# A nanobody against the helical face of a DUF1922 protein

A glutamate projects from a helix of the DUF1922 domain-containing protein of Methanogenium, an acidic side chain beside a patch of leucines and tyrosines. The starting nanobody reaches it from CDR1 and CDR3, while CDR2 meets a nearby arginine.

Target sequence: MYIIVRCESCGTFTYIDRFQNWKLCPVCGETMQKSSVRKYLEVENHHDADAVVVELERYLHQNKRTDLTPDETRKLRAEYARRVSSDIH

Starting nanobody: QVQLQESGGGLVQAGGSLRLSCAASERTFSTYYMGWFRQGPGKEREFAAAISWDGGTTYYADSVKGRFTISRDNDKNTVYLQMNSLKPDDTAVYYCAAARGLLILFGTSESSYDYWGQGTQVTVSS

This is the structural model for those sequences.
Amino acid sequence: MYIIVRCESCGTFTYIDRFQNWKLCPVCGETMQKSSVRKYLEVENHHDADAVVVELERYLHQNKRTDLTPDETRKLRAEYARRVSSDIH
Amino acid sequence: QVQLQESGGGLVQAGGSLRLSCAASERTFSTYYMGWFRQGPGKEREFAAAISWDGGTTYYADSVKGRFTISRDNDKNTVYLQMNSLKPDDTAVYYCAAARGLLILFGTSESSYDYWGQGTQVTVSS
């Protein structure tokens, strides 16, 4: 289980293992605390985590946006949950 | 190996409605994320709408939100685009596209889609 998060200092997306309480940002080196960092999506494995981070950054860049809306975040979580429960992909 | 065929294009007056269909040749259609893109005269192809494999999540370009509705019938291997309140700026060739393993939010980029139809012309007269 991994949690997709965003560095509060430099804005990069990354992920934290569910057993980690903190992580150094891989881009700027600032400490990210699991208890306070903004969380986007929980995923089952690191392959999904890598894919989601890449696609999320591409989506925001291509659409000239800085963040997801609350509605987009809700839809992302609901869709991933359905994908996992359906055993497709 | 997915073959996609759009239909339902034509000439319509501004304010009118049109429904596009995209038939897929693949028995595993229900595993694909589907999208509609469009290319107007002298413009780059742009995203219009996308729908998840189960129809549970949809996403729309701001320019069509509230006027266009994407839907799918997995028993008929078909995706639809209902276009209401059409404007001359909606004039374009409309393309159906398909991909696997994509969360729908990420389906706004044409590079995310592996299979494409040949397109159907929609012309909206003033």

All structures and binding effects described here are computed rather than measured, and may be mistaken. Numbering runs sequentially along each chain and follows no antibody scheme. Every substitution is in the binder, and each mutant is compared with the baseline, the best design up to that point.

## 1. Leu102 to Ile

Changing Leu102 to Ile in CDR3 is predicted to weaken binding. The leucine only grazes target Glu79, yet with isoleucine the complex cannot be modelled reliably. Branching next to the backbone may disturb the loop, although so faint a contact offers no real explanation. Leucine stays.

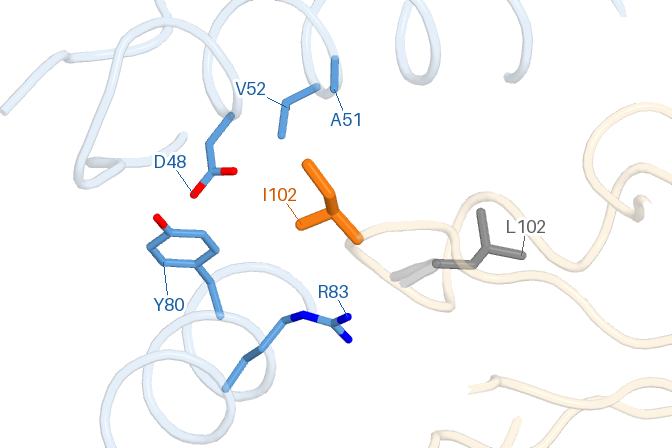
Leu102 to Ile, with the old side chain in gray, the new in orange, and target Asp48, Ala51, Val52, Tyr80 and Arg83 in blue. Each close-up shows one of several predicted models, with close polar atoms joined by dashes; the text counts only contacts that most of the models share.

## 2. Gly56 to Ala

Gly56 to Ala, in CDR2, is predicted to be neutral. Either residue merely brushes target Arg82. Elsewhere, binder Leu102 and Leu105 gain packing while binder Tyr59 loses its hydrogen bonds. There seems to be room for a methyl group but no net reward, and glycine is retained.

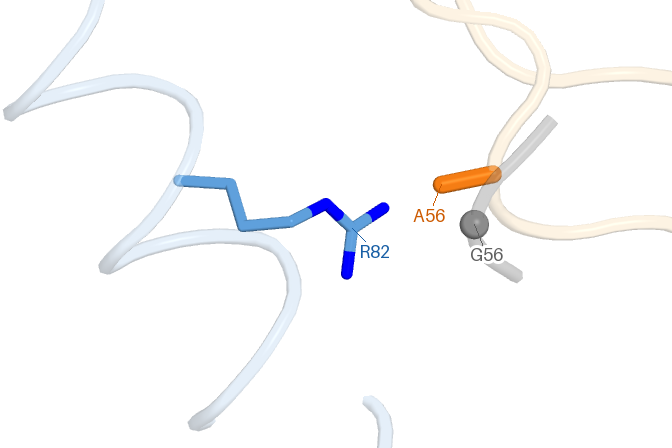
Gly56 to Ala beside target Arg82.

## 3. Tyr59 to Phe

Predicted affinity is about the same after the CDR2 substitution Tyr59 to Phe. The binder's tyrosine hydrogen-bonds to target Glu72 and to the target's own Tyr59. Phenylalanine lacks the hydroxyl and rests against Glu72 instead, while binder Leu102 picks up contacts with target Asp48 and Arg83. The hydrogen bonds appear dispensable, as often happens where water can replace a partner. The baseline is unchanged.

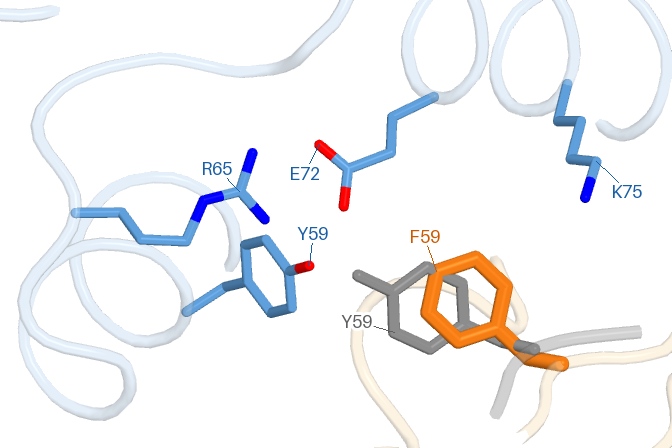
Binder Tyr59 to Phe, with target Tyr59, Arg65, Glu72 and Lys75.

## 4. Leu105 to Ile

With Leu105 to Ile in CDR3, the modelled interaction is essentially as strong as before. Leucine lies against target Tyr59, Leu68 and Glu72. The nanobody shifts in the mutant, and isoleucine meets target Glu72, Lys75 and Glu79, adding a backbone hydrogen bond to the last. One set of contacts apparently compensates for the other, and the substitution is not adopted.

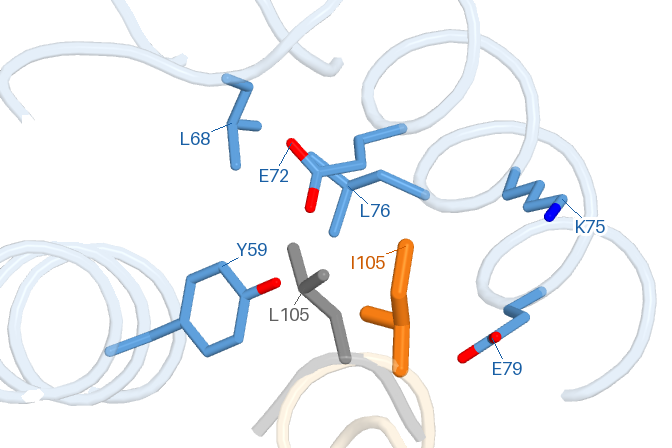
Leu105 to Ile among target Tyr59, Leu68, Glu72, Lys75, Leu76 and Glu79.

## 5. Ser52 to Lys

Ser52 to Lys, in CDR2, is predicted to be strongly deleterious. The small serine sits just within reach of target Glu79 and Arg82, and the mutant has no dependable placement on the target. Lysine could in principle pair with the glutamate, but its length may crowd the interface and its charge may repel the arginine. Serine remains.

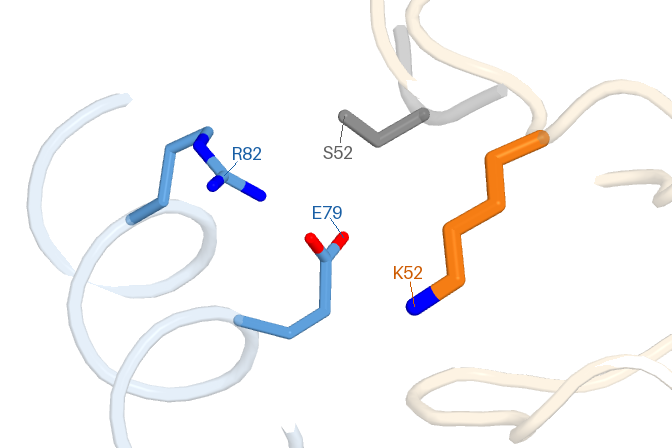
Ser52 to Lys near target Glu79 and Arg82.

## 6. Phe106 to Val

Predicted affinity is lower for Phe106 to Val in CDR3. The phenylalanine ring covers target Glu55, Leu56, Tyr59 and Leu76. The mutant's binding geometry is uncertain, but valine is probably too short to span this largely nonpolar surface. The baseline keeps its ring.

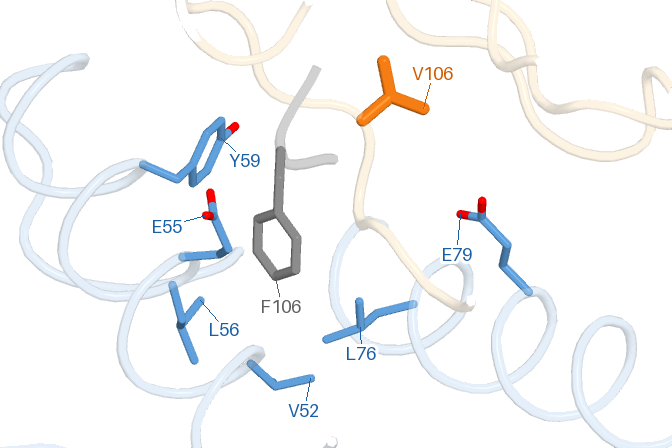
Phe106 to Val, overlaid on the baseline pose, with target Val52, Glu55, Leu56, Tyr59, Leu76 and Glu79.

## 7. Asp54 to Trp

The CDR2 substitution Asp54 to Trp is predicted to impair binding severely. Aspartate forms a salt bridge with target Arg82, whereas the tryptophan mutant yields no convincing complex. Loss of the charge pair and the bulk of the indole could both contribute. The mutant is set aside.

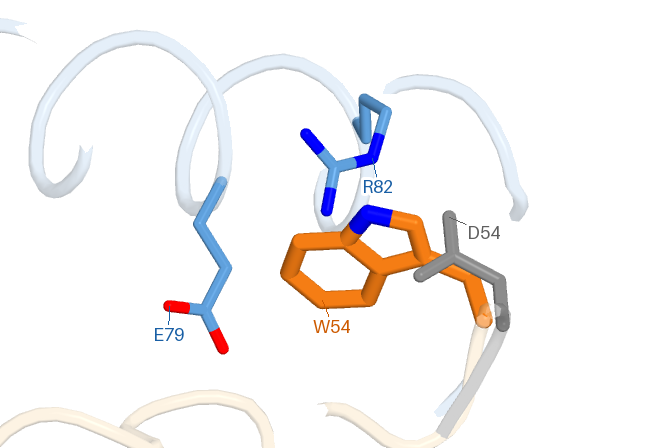
Asp54 to Trp, overlaid on the baseline pose, with target Glu79 and Arg82.

## 8. Tyr59 to Ser

The modelled interaction gets weaker on changing binder Tyr59 to Ser. Tyrosine reaches target Tyr59 and Glu72; with serine, no trustworthy arrangement emerges. Since phenylalanine is tolerated here, the ring seems to matter more than the presence of a hydroxyl. Tyrosine is kept.

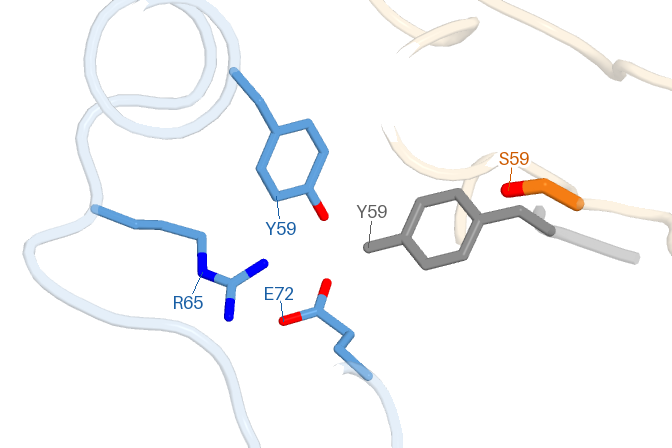
Binder Tyr59 to Ser, with target Tyr59, Arg65 and Glu72.

## 9. Leu103 to Phe

Leu103 to Phe, in CDR3, is predicted to strengthen binding. Leucine contacts target Leu76, Glu79 and Tyr80. Phenylalanine keeps these partners, extends to target Leu41 and Val52, and makes a backbone hydrogen bond to target Glu55. The larger ring plausibly fills a hydrophobic pocket that leucine occupies only in part.

The nanobody also repositions: its Leu102 engages target Ala51 and Glu55, and its Tyr59 trades its earlier hydrogen bonds for one to target Glu79. This mutant becomes the baseline.

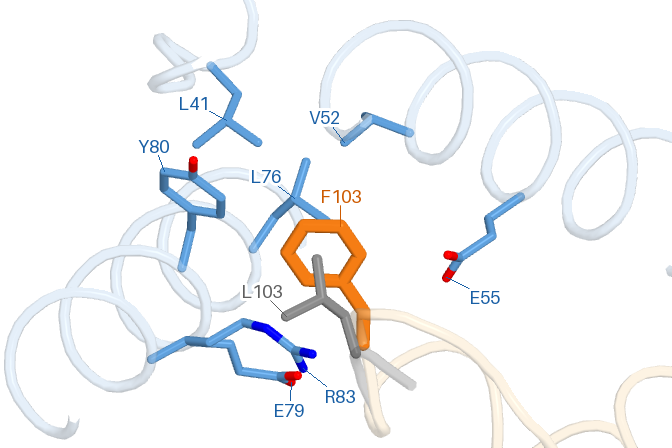
Leu103 to Phe among target Leu41, Val52, Glu55, Leu76, Glu79, Tyr80 and Arg83.

## 10. Asp114 to Leu

Asp114 to Leu, late in CDR3, is predicted to be deleterious. Neither residue has a lasting contact with the target. Elsewhere, binder Trp53 gains packing against target Ser86, but hydrogen bonds to target Glu55 and Glu79 disappear. The effect is presumably indirect, perhaps through the way the base of CDR3 supports the loop. Aspartate stays.

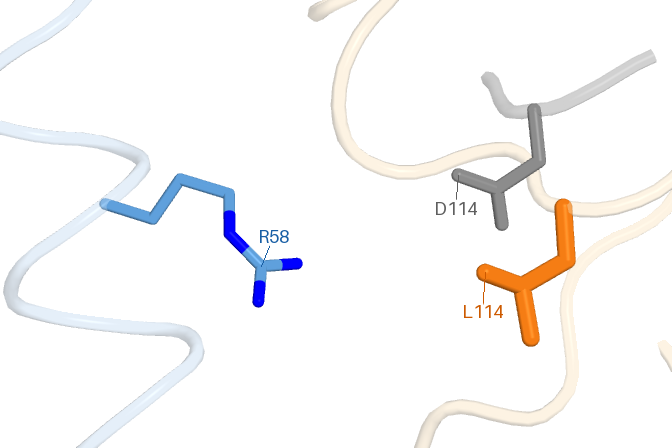
Asp114 to Leu, shown with target Arg58.

## 11. Ile104 to Val

Predicted affinity is much higher with Ile104 to Val in CDR3. Both residues hydrogen-bond to target Glu79 through the backbone, so the local contact does not explain the gain. Binder Trp53, Thr57 and Leu105 now settle against target Arg82, Lys75 and Tyr59, respectively, while binder Tyr59 and Leu102 give up some contacts.

Trimming one carbon may let the surrounding loops seat more comfortably. Val104 joins Phe103 in the baseline.

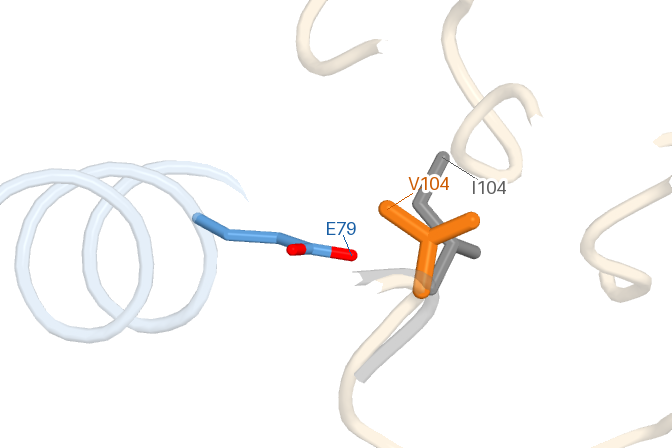
Ile104 to Val beside target Glu79.

## 12. Thr108 to His

Changing Thr108 to His in CDR3 is predicted to impair binding. Threonine lightly touches target Tyr59, and histidine finds no consistent partner. The nanobody moves, gaining hydrogen bonds elsewhere but losing the hold of its Thr57 on target Lys75 and Arg82, and of its Tyr59 on Lys75. A larger residue at the rim may thus unsettle CDR2. Threonine is retained.

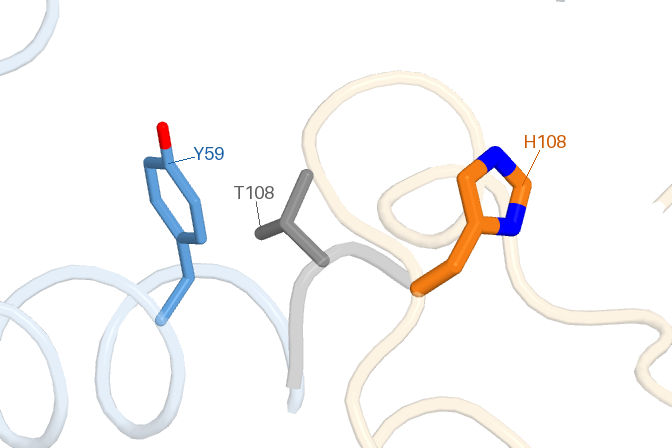
Thr108 to His, shown with target Tyr59.

## 13. Leu105 to Met

Leu105 to Met makes the modelled interaction weaker. In this baseline, leucine nestles against target Tyr59, Glu72 and Leu76. Methionine keeps the latter two but leaves the tyrosine for target Lys75 and Glu79, and binder Trp53 loses its packing against target Arg82 and Arg83. The flexible chain may cost more to order than a compact, branched one, despite reaching new partners. Leucine remains.

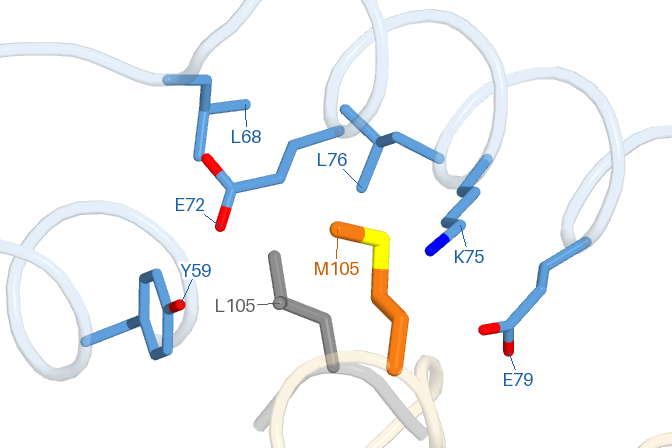
Leu105 to Met among target Tyr59, Leu68, Glu72, Lys75, Leu76 and Glu79.

## 14. Leu105 to Thr

Leu105 to Thr is predicted to weaken binding greatly. Threonine hydrogen-bonds to target Glu79 through both backbone and side chain, but forfeits leucine's packing against target Tyr59, Glu72 and Leu76. Isoleucine, neutral in the starting design, also branches beside the backbone, so threonine's smaller size and polarity are the likelier causes. The baseline stands.

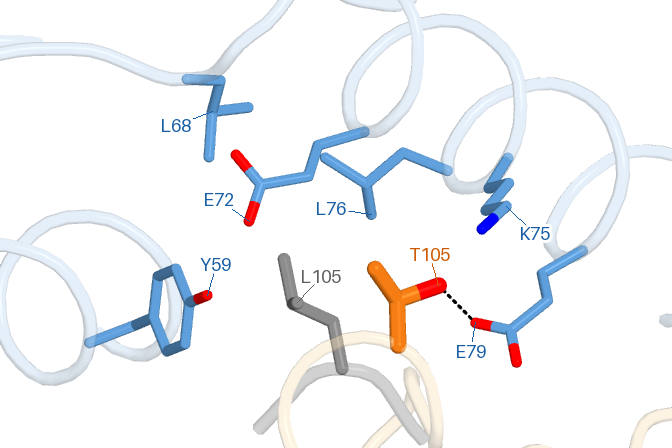
Leu105 to Thr among target Tyr59, Leu68, Glu72, Lys75, Leu76 and Glu79.

## 15. Phe103 to Arg

Predicted affinity is far lower for Phe103 to Arg. The ring is surrounded by target Leu41, Val52, Leu76, Glu79 and Tyr80, and the arginine mutant cannot be placed with any assurance. Burying a charge in this mostly hydrophobic pocket probably costs more than the neighboring glutamate can repay. Phenylalanine is kept.

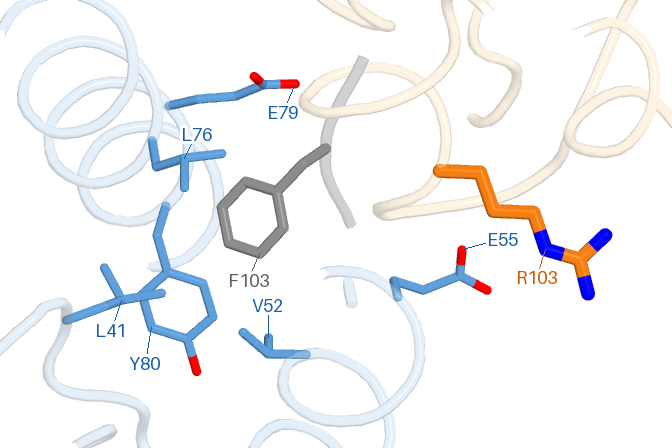
Phe103 to Arg, overlaid on the baseline pose, with target Leu41, Val52, Glu55, Leu76, Glu79 and Tyr80.

## 16. Tyr59 to Phe

Binder Tyr59 to Phe, now made alongside Phe103 and Val104, is predicted to be neutral. Either ring leans on target Lys75, and the other contacts are undisturbed. The hydroxyl therefore looks unnecessary in this setting too, though removing it brings no advantage. Tyrosine stays.

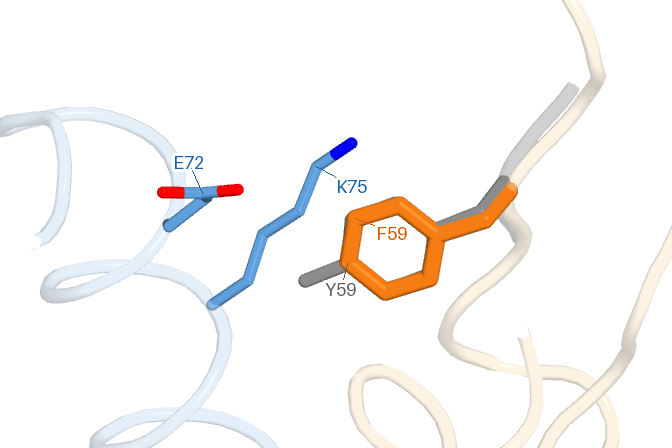
Binder Tyr59 to Phe beside target Glu72 and Lys75.

## 17. Asp54 to Glu

The modelled interaction gets weaker with Asp54 to Glu. Although the charge is preserved, the salt bridge to target Arg82 is lost and glutamate forms no stable contact. The nanobody shifts, and its Trp53, Thr57 and Leu105 lose packing against target Arg82, Lys75 and Tyr59, respectively. The ion pair seems to depend on length as well as charge, and aspartate is retained.

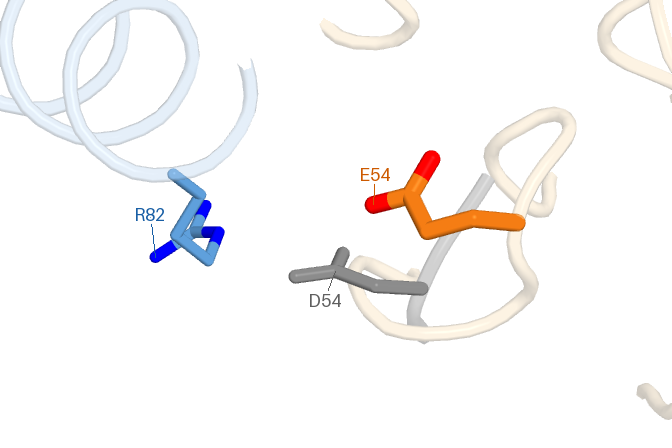
Asp54 to Glu, shown with target Arg82.

## 18. Phe103 to Tyr

Phe103 to Tyr is predicted to be highly deleterious. Tyrosine contacts the same target residues, Leu41, Val52, Leu76, Glu79 and Tyr80, so the partners alone do not account for the loss. A likely cause is that the hydroxyl sheds its water on entering the pocket and gains no hydrogen bond in return. That reading also fits the arginine mutant. Phenylalanine remains.

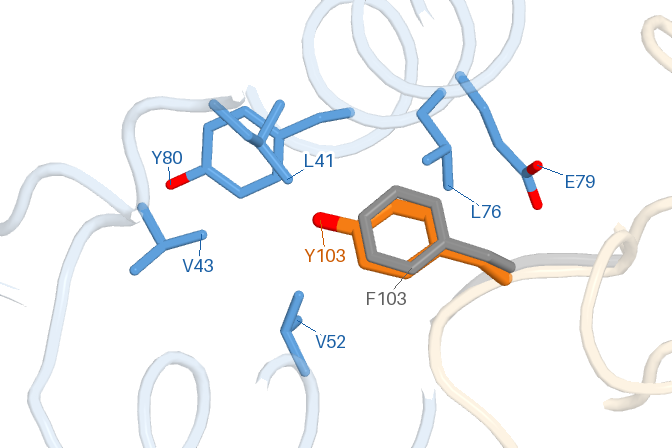
Phe103 to Tyr among target Leu41, Val43, Val52, Leu76, Glu79 and Tyr80.

## The resulting design

The best design carries Leu103 to Phe and Ile104 to Val. Its predicted affinity is much higher than that of the starting nanobody, and its interface is modelled with confidence.

Final nanobody: QVQLQESGGGLVQAGGSLRLSCAASERTFSTYYMGWFRQGPGKEREFAAAISWDGGTTYYADSVKGRFTISRDNDKNTVYLQMNSLKPDDTAVYYCAAARGLFVLFGTSESSYDYWGQGTQVTVSS

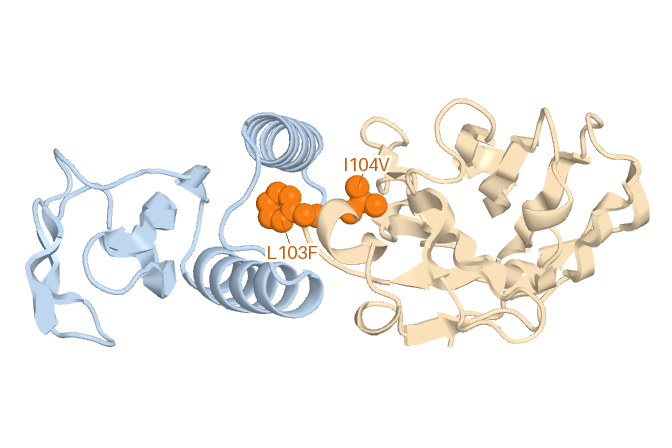
The whole final complex, with the target in pale blue, the binder in pale orange and the substituted side chains as orange spheres.

## What this target wants from a binder

The predictions favor a hydrophobic CDR3 segment laid against the target's helices. At its center, binder Phe103 occupies the pocket formed by target Leu41, Val52, Leu76, Glu79 and Tyr80, where a nonpolar ring is preferred to leucine. Binder position 104 bonds to Glu79 through its backbone and does much better as valine than as isoleucine. Binder position 105 suits a branched hydrophobic side chain of leucine's size, 106 favors phenylalanine over valine, and 102 favors leucine over isoleucine.

In CDR2, the models favor aspartate at 54 to pair with target Arg82, which binder Trp53 and Thr57 also contact. They prefer the small serine to lysine at 52, and an aromatic ring at 59, with or without a hydroxyl.

The predictions argue against polar or charged groups at binder position 103, threonine or methionine at 105, and a longer or bulkier replacement for Asp54. They also discourage treating peripheral residues such as binder Thr108 and Asp114 as free to vary. On this surface, they favor well-fitted nonpolar packing and a precisely spaced salt bridge over additional hydrogen bonds.